# Substitutions in an antibody Fv against the MTTase N-terminal domain

The target was the MTTase N-terminal domain of tRNA-2-methylthio-N(6)-dimethylallyladenosine synthase from Ehrlichia chaffeensis.

Target sequence: QGLYIKSYGCQMNVYDSLIMENIIKPLGFTVVNEPSEANIVILNTCHIREKASEKLYSELGKMRKIQETKDLTIVVAGCVAQAEGEQIFARAPFVDIVVGPQSIHTLPELIIKARR

Starting Fv, numbered sequentially along each chain: VH: QVQLVQSGAEVKKPGASVKVSCKASGYTFTLSNIHWVRQAPGQGLEWMGTIWVYSGETNYAQKFQGRVSMTRDTSTSTVYMELSSLRYEDTAVYYCARYGSNGDYFLRAALLPNLLYWGQGTLVTVSS VL: QSVLTQPASVSGSPGQSITISCTGTSSDVGYFDYVSWYQQHPGKAPKLMIYEDSKRSSGVSSRFSGSKSGNTASLTISGLQAEDEADYYCFSPLNRNTFVFGGGTKLTVL

Co-folded model of the target and the binder:
């Protein structure tokens, strides 16, 4: 089962991505380099208000197309998730999980719940 | 204070269409997914479909595919449900409902079925 | 396609406990997650009582509890009172984007 993480923006996102890898791998996932090979995609964003937000939604559109043809859980993480969580669900209703930086450690539980 | 206020009762003939409105207040309208649920006299609740207000995307119960259309008008904070080719068995009270957000929900699957807010219902009677 | 099966009616005396079941088939509903329960008095809109299988909605009495085991969800009402007399519905996702109600249970308090 594949895990794909793409980080945007700031240096703090590299640290958070490593944390997310380490806490998700024990669930039986391995990191892959392409979202088409993944069963979990995490788009990890730092607090950038304008161009990073539009890039996020562009990338979510690509993930939606993959989700239409395979089992794919879509996660949005990071500062944008904290600031705009409800708006993300409203604009991209196919997203399964939104998690802010202070809740990253809950991801294994949320992934289990989203995947049953 | 979230409120959903629906349009008044309607009487329609078989073969006609009906369009029920649901006006929302007390929250940011575009941040919602609205469910439509009906209940025939003496019968149970029947889920009809949803609309995501921001995008206009809809999901319908298979039973209503081809007959139901859900739309919204952001300028009036109103969602609409239109049912066409009406039959006698479409006589029912039609409800709109919205999920409740209780703070720290991070999971789509847990959020959507929590129908905390309901409109008052709209009786649609189909008779000759 | 899928049907959530509830008993048509249940009854109990004041002070008793009763349980209302909601059962789906594994082939039609898959696995019950995020089951919610609604109370409906005559002429009124449904009221959310339980969400996420077992969580009480704000302001709902602790006499109401929800549980789920396998393909069966249960609503338990302890210390029955006259105002508990109503119709009760379970509600479950059918898939990621669609949902289904159970057929409903009329609770009579004798």
């Amino acid at each position: 089962q594949g895990l794909y993480i793409k980080s945007y923006g700031c240096q703090m996102n590299v640290y958070d991505s490593l944390i997310m890898e380490n806490i998700i791998k024990p669930l039986g996932f391995t990191v892959v380099n392409e979202p088409s090979e993944a069963n979990i995609v995490i788009l990890n964003t730092c607090h950038i208000r304008e161009k990073a937000s539009e890039k996020l939604y562009s990338e979510l559109g690509k993930m939606r197309k993959i989700q239409e043809t395979k089992d794919l859980t879509i996660v949005v993480a990071g500062c944008v998730a904290q600031a705009e969580g409800e708006q993300i669900f409203a604009r991209a209703p196919f997203v399964d999980i939104v998690v802010g930086p202070q809740s990253i450690h809950t991801l294994p539980e949320l992934i289990i719940k989203a995947r049953r | 204070q979230v409120q959903l206020v629906q349009s008044g009762a309607e009487v329609k003939k078989p073969g006609a269409s009906v369009k029920v409105s649901c006006k929302a207040s007390g929250y940011t309208f575009t941040l919602s997914n609205i469910h439509w649920v009906r209940q025939a006299p003496g019968q149970g609740l029947e889920w009809m479909g949803t609309i995501w207000v921001y995008s206009g995307e809809t999901n319908y119960a298979q039973k209503f595919q081809g007959r139901v259309s859900m739309t919204r008008d952001t300028s009036t904070s109103t969602v609409y449900m239109e049912l066409s080719s009406l039959r006698y068995e479409d006589t029912a009270v039609y409800y709109c409902a919205r999920y409740g957000s209780n703070g720290d929900y991070f999971l789509r699957a847990a959020l959507l079925p929590n129908l905390l807010y309901w409109g008052q219902g709209t009786l649609v009677t189909v008779s000759s | 396609q899928s049907v959530l099966t509830q008993p048509a009616s249940v009854s109990g005396s004041p002070g008793q406990s009763i349980t209302i079941s909601c059962t789906g088939t594994s082939s039609d509903v898959g696995y019950f997650d995020y089951v919610s329960w609604y109370q409906q008095h005559p002429g009124k809109a449904p009221k959310l009582m339980i969400y996420e299988d077992s969580k009480r909605s704000s302001g709902v009495s602790s006499r109401f509890s929800g549980s789920k085991s396998g393909n069966t969800a249960s609503l338990t009402i302890s210390g029955l009172q006259a105002e508990d007399e109503a119709d009760y519905y379970c509600f479950s996702p059918l898939n990621r984007n669609t949902f289904v109600f159970g057929g409903g249970t009329k609770l009579t308090v004798l």

All structures and changes in binding described here were predicted by computation, not measured.

## Heavy-chain R108K

In CDR-H3, heavy-chain R108 packed against the target's F89, V95 and D96 and hydrogen-bonded to the backbones of P93 and D96. The R108K substitution was predicted to enhance affinity, and this design became the current lead.

Lysine kept both hydrogen bonds and the F89 contact but gave up the other packing. Heavy-chain F106 reached the target's V99 and S103, while some contacts elsewhere disappeared, including the salt bridge from heavy-chain R98 to the target's E86. The slimmer side chain may have let the loop settle better, though the contacts alone do not explain the gain.

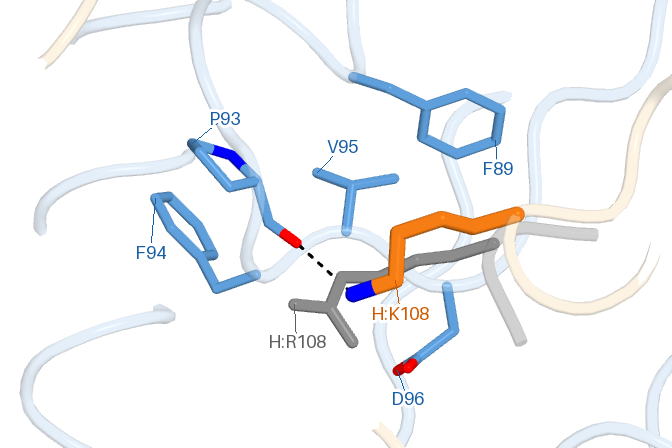
Heavy-chain R108K beside target F89, P93, V95 and D96, with the old side chain gray, the new one orange and target residues blue. Dashes in these pictures mark polar contacts in a single prediction; the text goes by what most predictions agree on, which may be fewer bonds.

## Heavy-chain S55V

Heavy-chain S55, in CDR-H2, only grazed the target's P93. The S55V substitution boosted predicted affinity and joined R108K in the current lead.

Valine packed against the target's R91 and P93, probably because its methyl groups suited the proline ring and arginine's aliphatic stem better than a hydroxyl did. CDR-H3 adjusted too: heavy-chain Y105 met the target's L110, and heavy-chain F106 traded target V99 and S103 for G85 and E86.

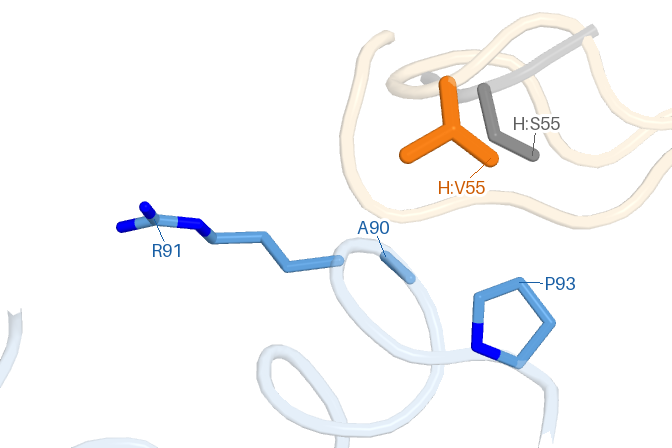
Heavy-chain S55V near target A90, R91 and P93.

## Heavy-chain Y105P / light-chain D33K

Heavy-chain Y105 in CDR-H3 lay against the target's S103 and L110, and light-chain D33 in CDR-L1 formed a salt bridge with the target's R116. When both substitutions went in, predicted affinity rose, and the current lead took on the pair.

Proline kept tyrosine's partners and added the target's V99, while neighboring heavy-chain D104 gained hydrogen bonds to the target's S103 and G100 backbone. Light-chain K33 still touched R116, but now brought like charges together. A loop stiffened by proline is the more plausible source of the gain, although this design could not separate the two changes.

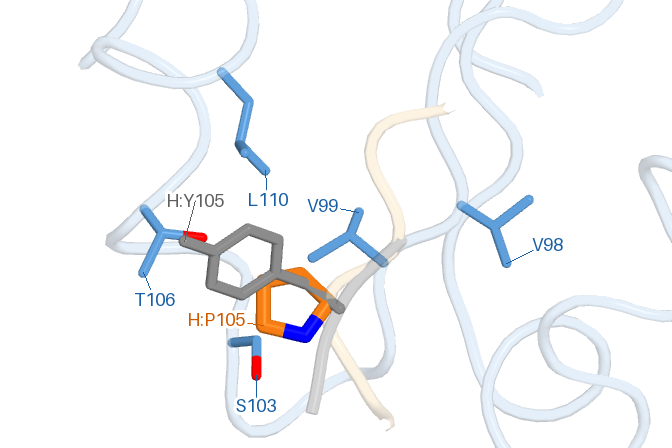
Heavy-chain Y105P among target V98, V99, S103 and L110.

## Heavy-chain F106W / light-chain G30K

Heavy-chain F106 packed against the target's G85, E86, F89 and V98, and its backbone hydrogen-bonded to that of V98, a strand residue. Light-chain G30 had no lasting contact. After F106W/G30K, the binder was expected to bind about as before, so the current lead stayed.

Tryptophan reproduced phenylalanine's contacts, and the lysine merely brushed the target's R116. Neither larger side chain appeared to add anything useful.

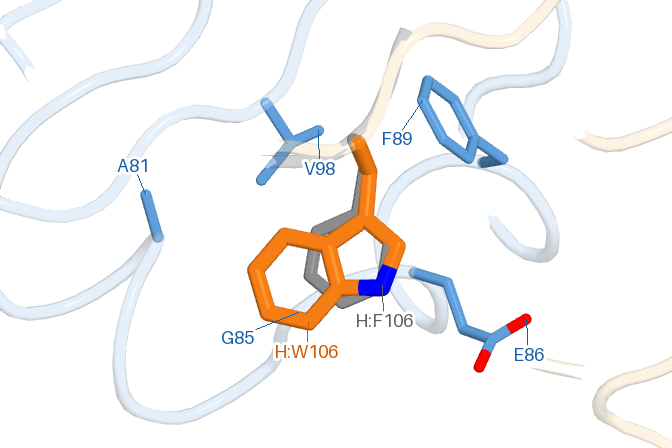
Heavy-chain F106W beside target G85, E86, F89 and V98.

## Heavy-chain L107I

Heavy-chain L107, in CDR-H3, rested on L110, K113 and A114 of a target helix. The L107I design was predicted to have far lower affinity than the current lead and was dropped.

Isoleucine lost the A114 contact. The hydrogen bonds from heavy-chain Y99 to target E86, and from heavy-chain D104 to target G100 and S103, also vanished. Isoleucine branches closer to the backbone than leucine, so it probably fitted the helix poorly and disturbed the surrounding loop despite being equally hydrophobic.

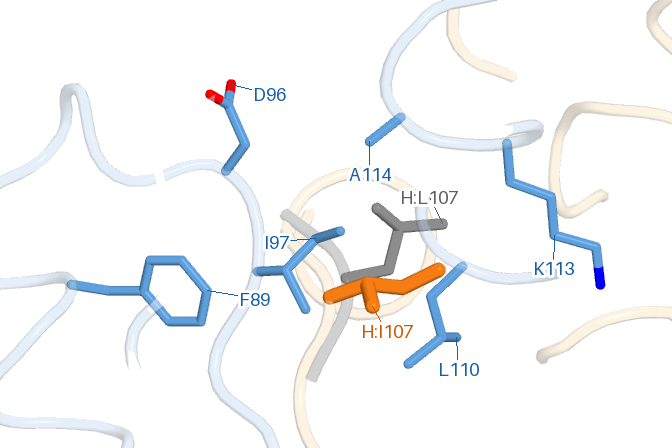
Heavy-chain L107I near target L110, K113 and A114.

## Heavy-chain L107I / light-chain Y31N

This design again replaced the leucine on the target's L110, K113 and A114, along with light-chain Y31, a CDR-L1 residue at the edge of target R116. The substitutions severely compromised predicted affinity, and neither was kept.

The pose shifted. Isoleucine left the helix and only skimmed the target's F89, asparagine just reached the target's K113, and hydrogen bonds to target E86 and G100 were lost. L107I alone had already caused a large predicted loss, making it the likely culprit.

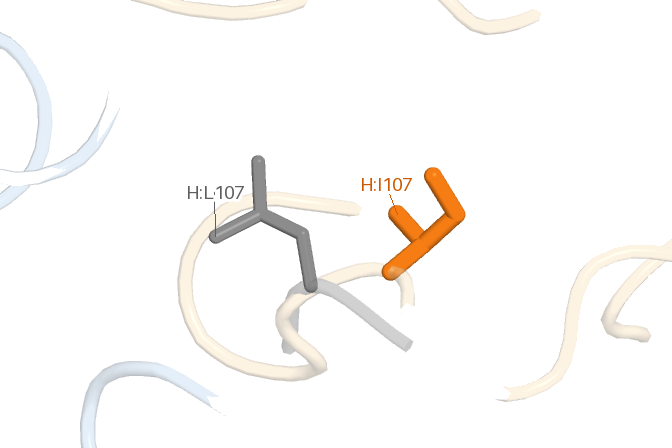
Heavy-chain L107I with the old binder laid onto the new pose and no target residue close enough to draw.

## Heavy-chain L31I / light-chain K33D

Heavy-chain L31, in CDR-H1, touched the target's Q87, and light-chain K33 sat against the target's R116. With L31I/K33D in the binder, predicted affinity held, and the current lead was retained.

Isoleucine added contact with the target's E86, and aspartate restored the R116 salt bridge. That bridge seemed to be worth little, perhaps because it was exposed to water. This also pointed toward heavy-chain Y105P as the source of the earlier paired gain.

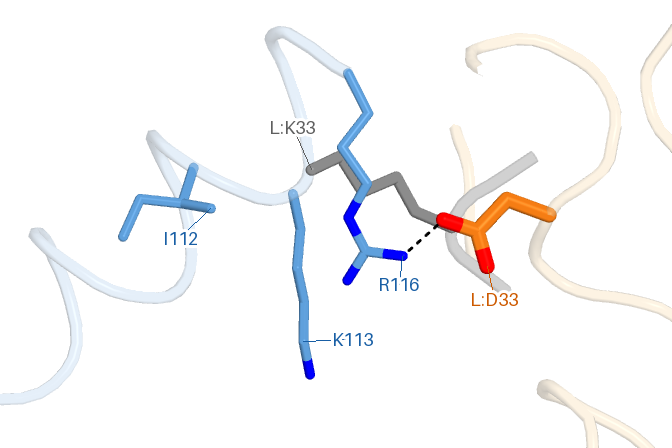
Light-chain K33D near target I112, K113 and R116.

## Heavy-chain P105M / light-chain G30Q

Heavy-chain P105 nestled against the target's V99, S103 and L110, whereas light-chain G30 had no steady partner. After P105M/G30Q, the binder was expected to bind more loosely, and the design was set aside.

Methionine abandoned proline's site for the target's E86, and heavy-chain D104 lost its hydrogen bonds to target G100 and S103. Glutamine only grazed the target's R116. Losing proline's backbone constraint was the likelier cause, although it was not tested alone.

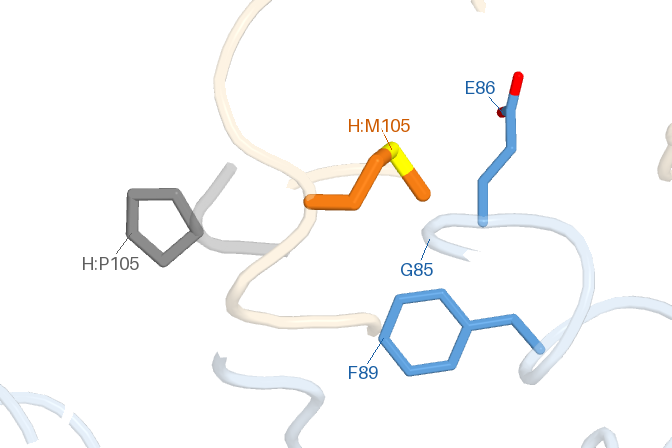
Heavy-chain P105M near target G85, E86 and F89, with the old binder laid onto the new pose.

## Heavy-chain F106W

Here the phenylalanine on the target's G85, E86, F89 and V98 was the only residue replaced. The design was predicted to preserve affinity and did not displace the current lead.

Tryptophan again kept the same packing and the backbone hydrogen bond to V98. The site apparently accepted either aromatic side chain without rewarding the extra bulk.

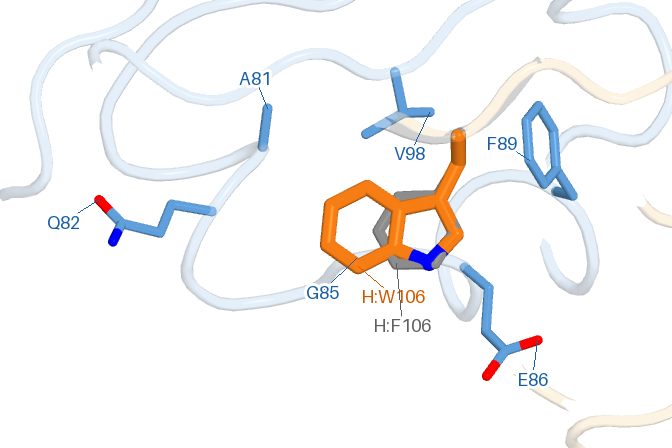
Heavy-chain F106W among target G85, E86, F89 and V98.

## Heavy-chain L31S

Heavy-chain L31 had the target's Q87 as its sole partner. The L31S substitution left predicted affinity essentially intact and was not adopted.

Serine still touched Q87, suggesting that this polar helix residue did not need a large hydrophobic neighbor.

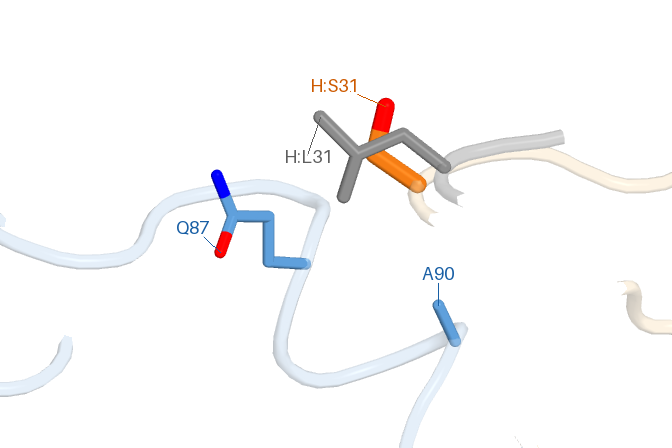
Heavy-chain L31S near target Q87 and A90.

## Heavy-chain L31H / light-chain K33Q

Heavy-chain L31 lay on the target's Q87, and light-chain K33 was close to the like-charged target R116. When L31H/K33Q went in, modelled affinity stayed level, and the current lead stood.

Histidine hydrogen-bonded to Q87, while glutamine removed the charge and only brushed target K113 and R116. A new hydrogen bond often just replaces one to water, which may explain the lack of benefit.

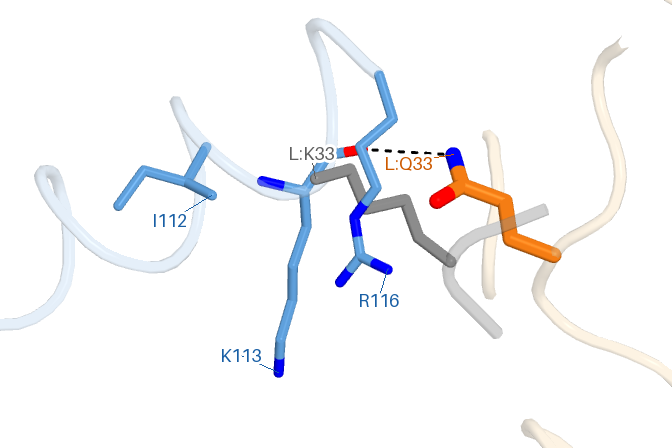
Light-chain K33Q near target I112, K113 and R116.

## Light-chain Y31N

Light-chain Y31 made only glancing contact with the target's R116. After Y31N alone, the binder was expected to bind much as before, and the substitution was not carried forward.

Asparagine had no steady partner, so the tyrosine had probably contributed little. This supported blaming heavy-chain L107I for the loss when the two were combined.

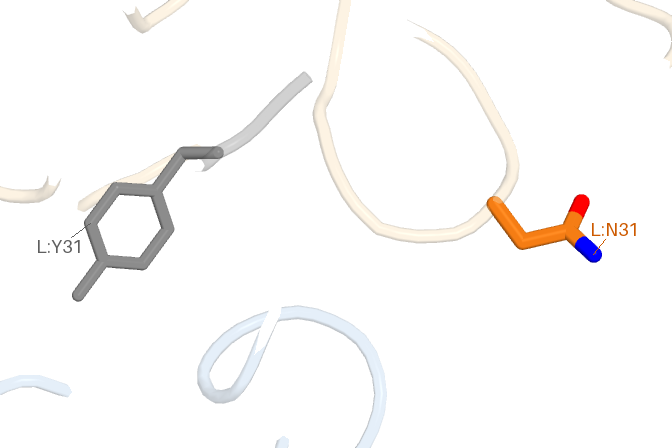
Light-chain Y31N with the old binder laid onto the new pose and no target residue near enough to draw.

## Heavy-chain Y99P/P105E

In CDR-H3, heavy-chain Y99 hydrogen-bonded to the target's E86, and heavy-chain P105 packed against target V99, S103 and L110. The Y99P/P105E design was predicted to lower affinity sharply and was discarded.

Neither new residue held on to the target. Heavy-chain D104 lost its hydrogen bonds, although the backbone of heavy-chain N102 gained one to target E86. Proline lacked tyrosine's hydroxyl and may have bent the loop, while glutamate was a poor match for a largely nonpolar patch. Their shares of the loss could not be separated.

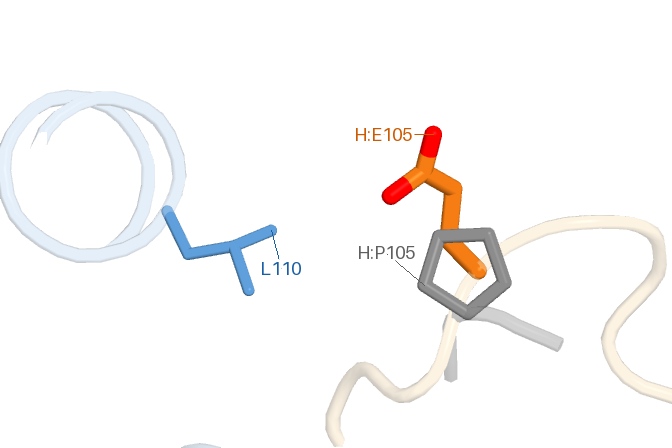
Heavy-chain P105E near target L110, with the old binder laid onto the new pose.

## Light-chain S27D

Light-chain S27, in CDR-L1, was barely within reach of the target's R116. The S27D substitution made little difference to predicted affinity, leaving the current lead in place.

Aspartate formed no steady contact, and was probably too peripheral to exploit the arginine's charge.

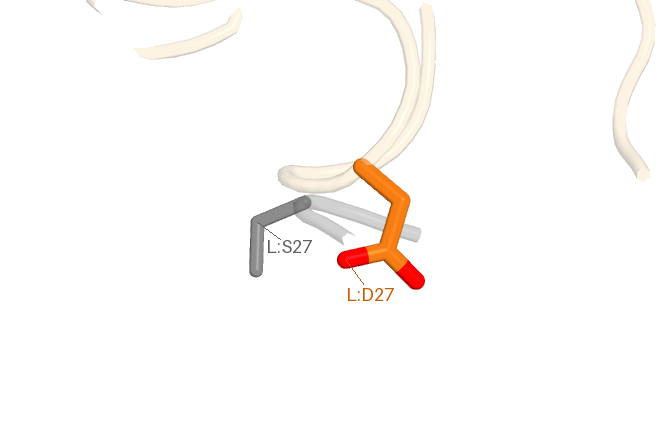
Light-chain S27D, with no target residue close enough to draw.

## Light-chain D53W

Light-chain D53, in CDR-L2, had no persistent contact with the target. With D53W in the binder, computed affinity held steady, and the current lead was unchanged.

Even tryptophan found no lasting partner, suggesting that this position lay outside the working interface.

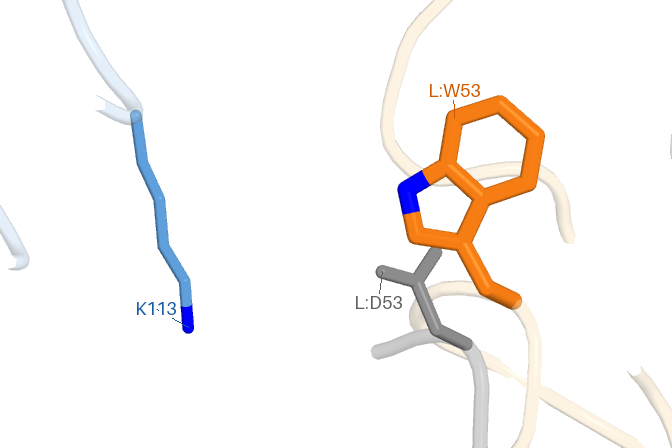
Light-chain D53W with target K113.

## Heavy-chain Y54F

Heavy-chain Y54, in CDR-H2, packed against the target's A90 and R91. After Y54F, the binder was expected to bind about equally well, so tyrosine stayed.

Phenylalanine kept both contacts, implying that the ring did the work and the hydroxyl was dispensable.

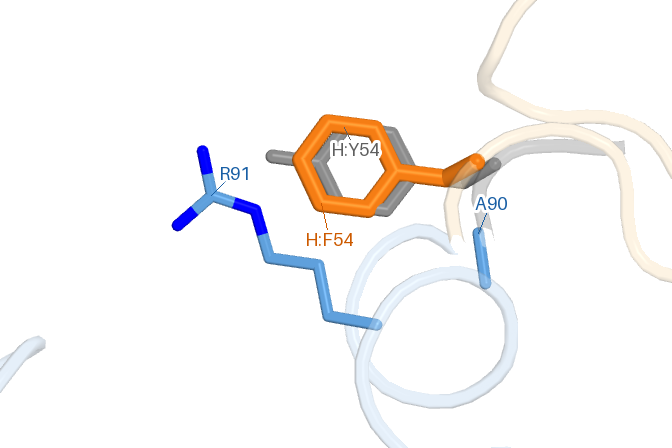
Heavy-chain Y54F beside target A90 and R91.

## The best design

The best design combined heavy-chain S55V/Y105P/R108K with light-chain D33K. It was predicted to bind far better than the starting Fv, and its interface was modelled with confidence.

Final sequence: VH: QVQLVQSGAEVKKPGASVKVSCKASGYTFTLSNIHWVRQAPGQGLEWMGTIWVYVGETNYAQKFQGRVSMTRDTSTSTVYMELSSLRYEDTAVYYCARYGSNGDPFLKAALLPNLLYWGQGTLVTVSS VL: QSVLTQPASVSGSPGQSITISCTGTSSDVGYFKYVSWYQQHPGKAPKLMIYEDSKRSSGVSSRFSGSKSGNTASLTISGLQAEDEADYYCFSPLNRNTFVFGGGTKLTVL

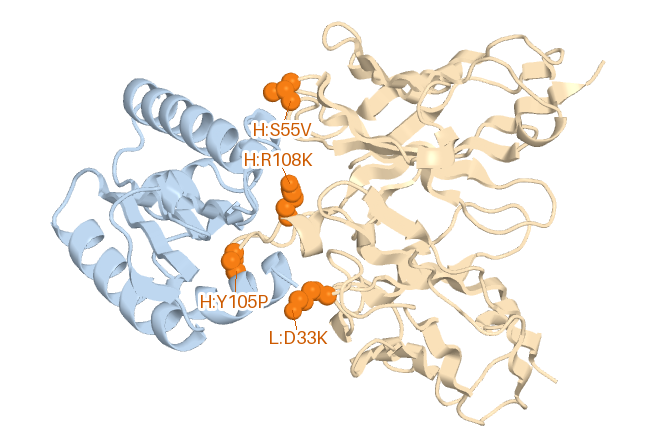
The whole final complex, with the target pale blue, the binder pale orange and side chains that differ from the start as orange spheres.

## What this target wants from a binder

The predictions favor an interface built around heavy-chain CDR-H3. They favor proline at 105 against target V99, S103 and L110, either phenylalanine or tryptophan at 106 beside target F89 and V98, leucine at 107 on the target helix, and lysine over arginine at 108. The backbones of 106 and 108 paired with target V98 and D96. Hydrogen bonds from heavy-chain Y99 and D104 look worth preserving, since one or both residues lost them in every design predicted to be weaker.

In heavy-chain CDR-H2, the predictions favor valine at 55 against target R91 and P93, and accept either tyrosine or phenylalanine at 54. Heavy-chain W52 also packed on target F89, A90 and P93, and heavy-chain E57 and light-chain R96 formed salt bridges, but these three were never varied.

Heavy-chain 31 and light-chain 27, 30, 31, 33 and 53 appeared tolerant, and tuning charge around target R116 brought no clear predicted benefit. The changes to avoid are isoleucine at heavy-chain 107 and, on evidence from paired substitutions only, methionine or glutamate at heavy-chain 105 and proline at heavy-chain 99.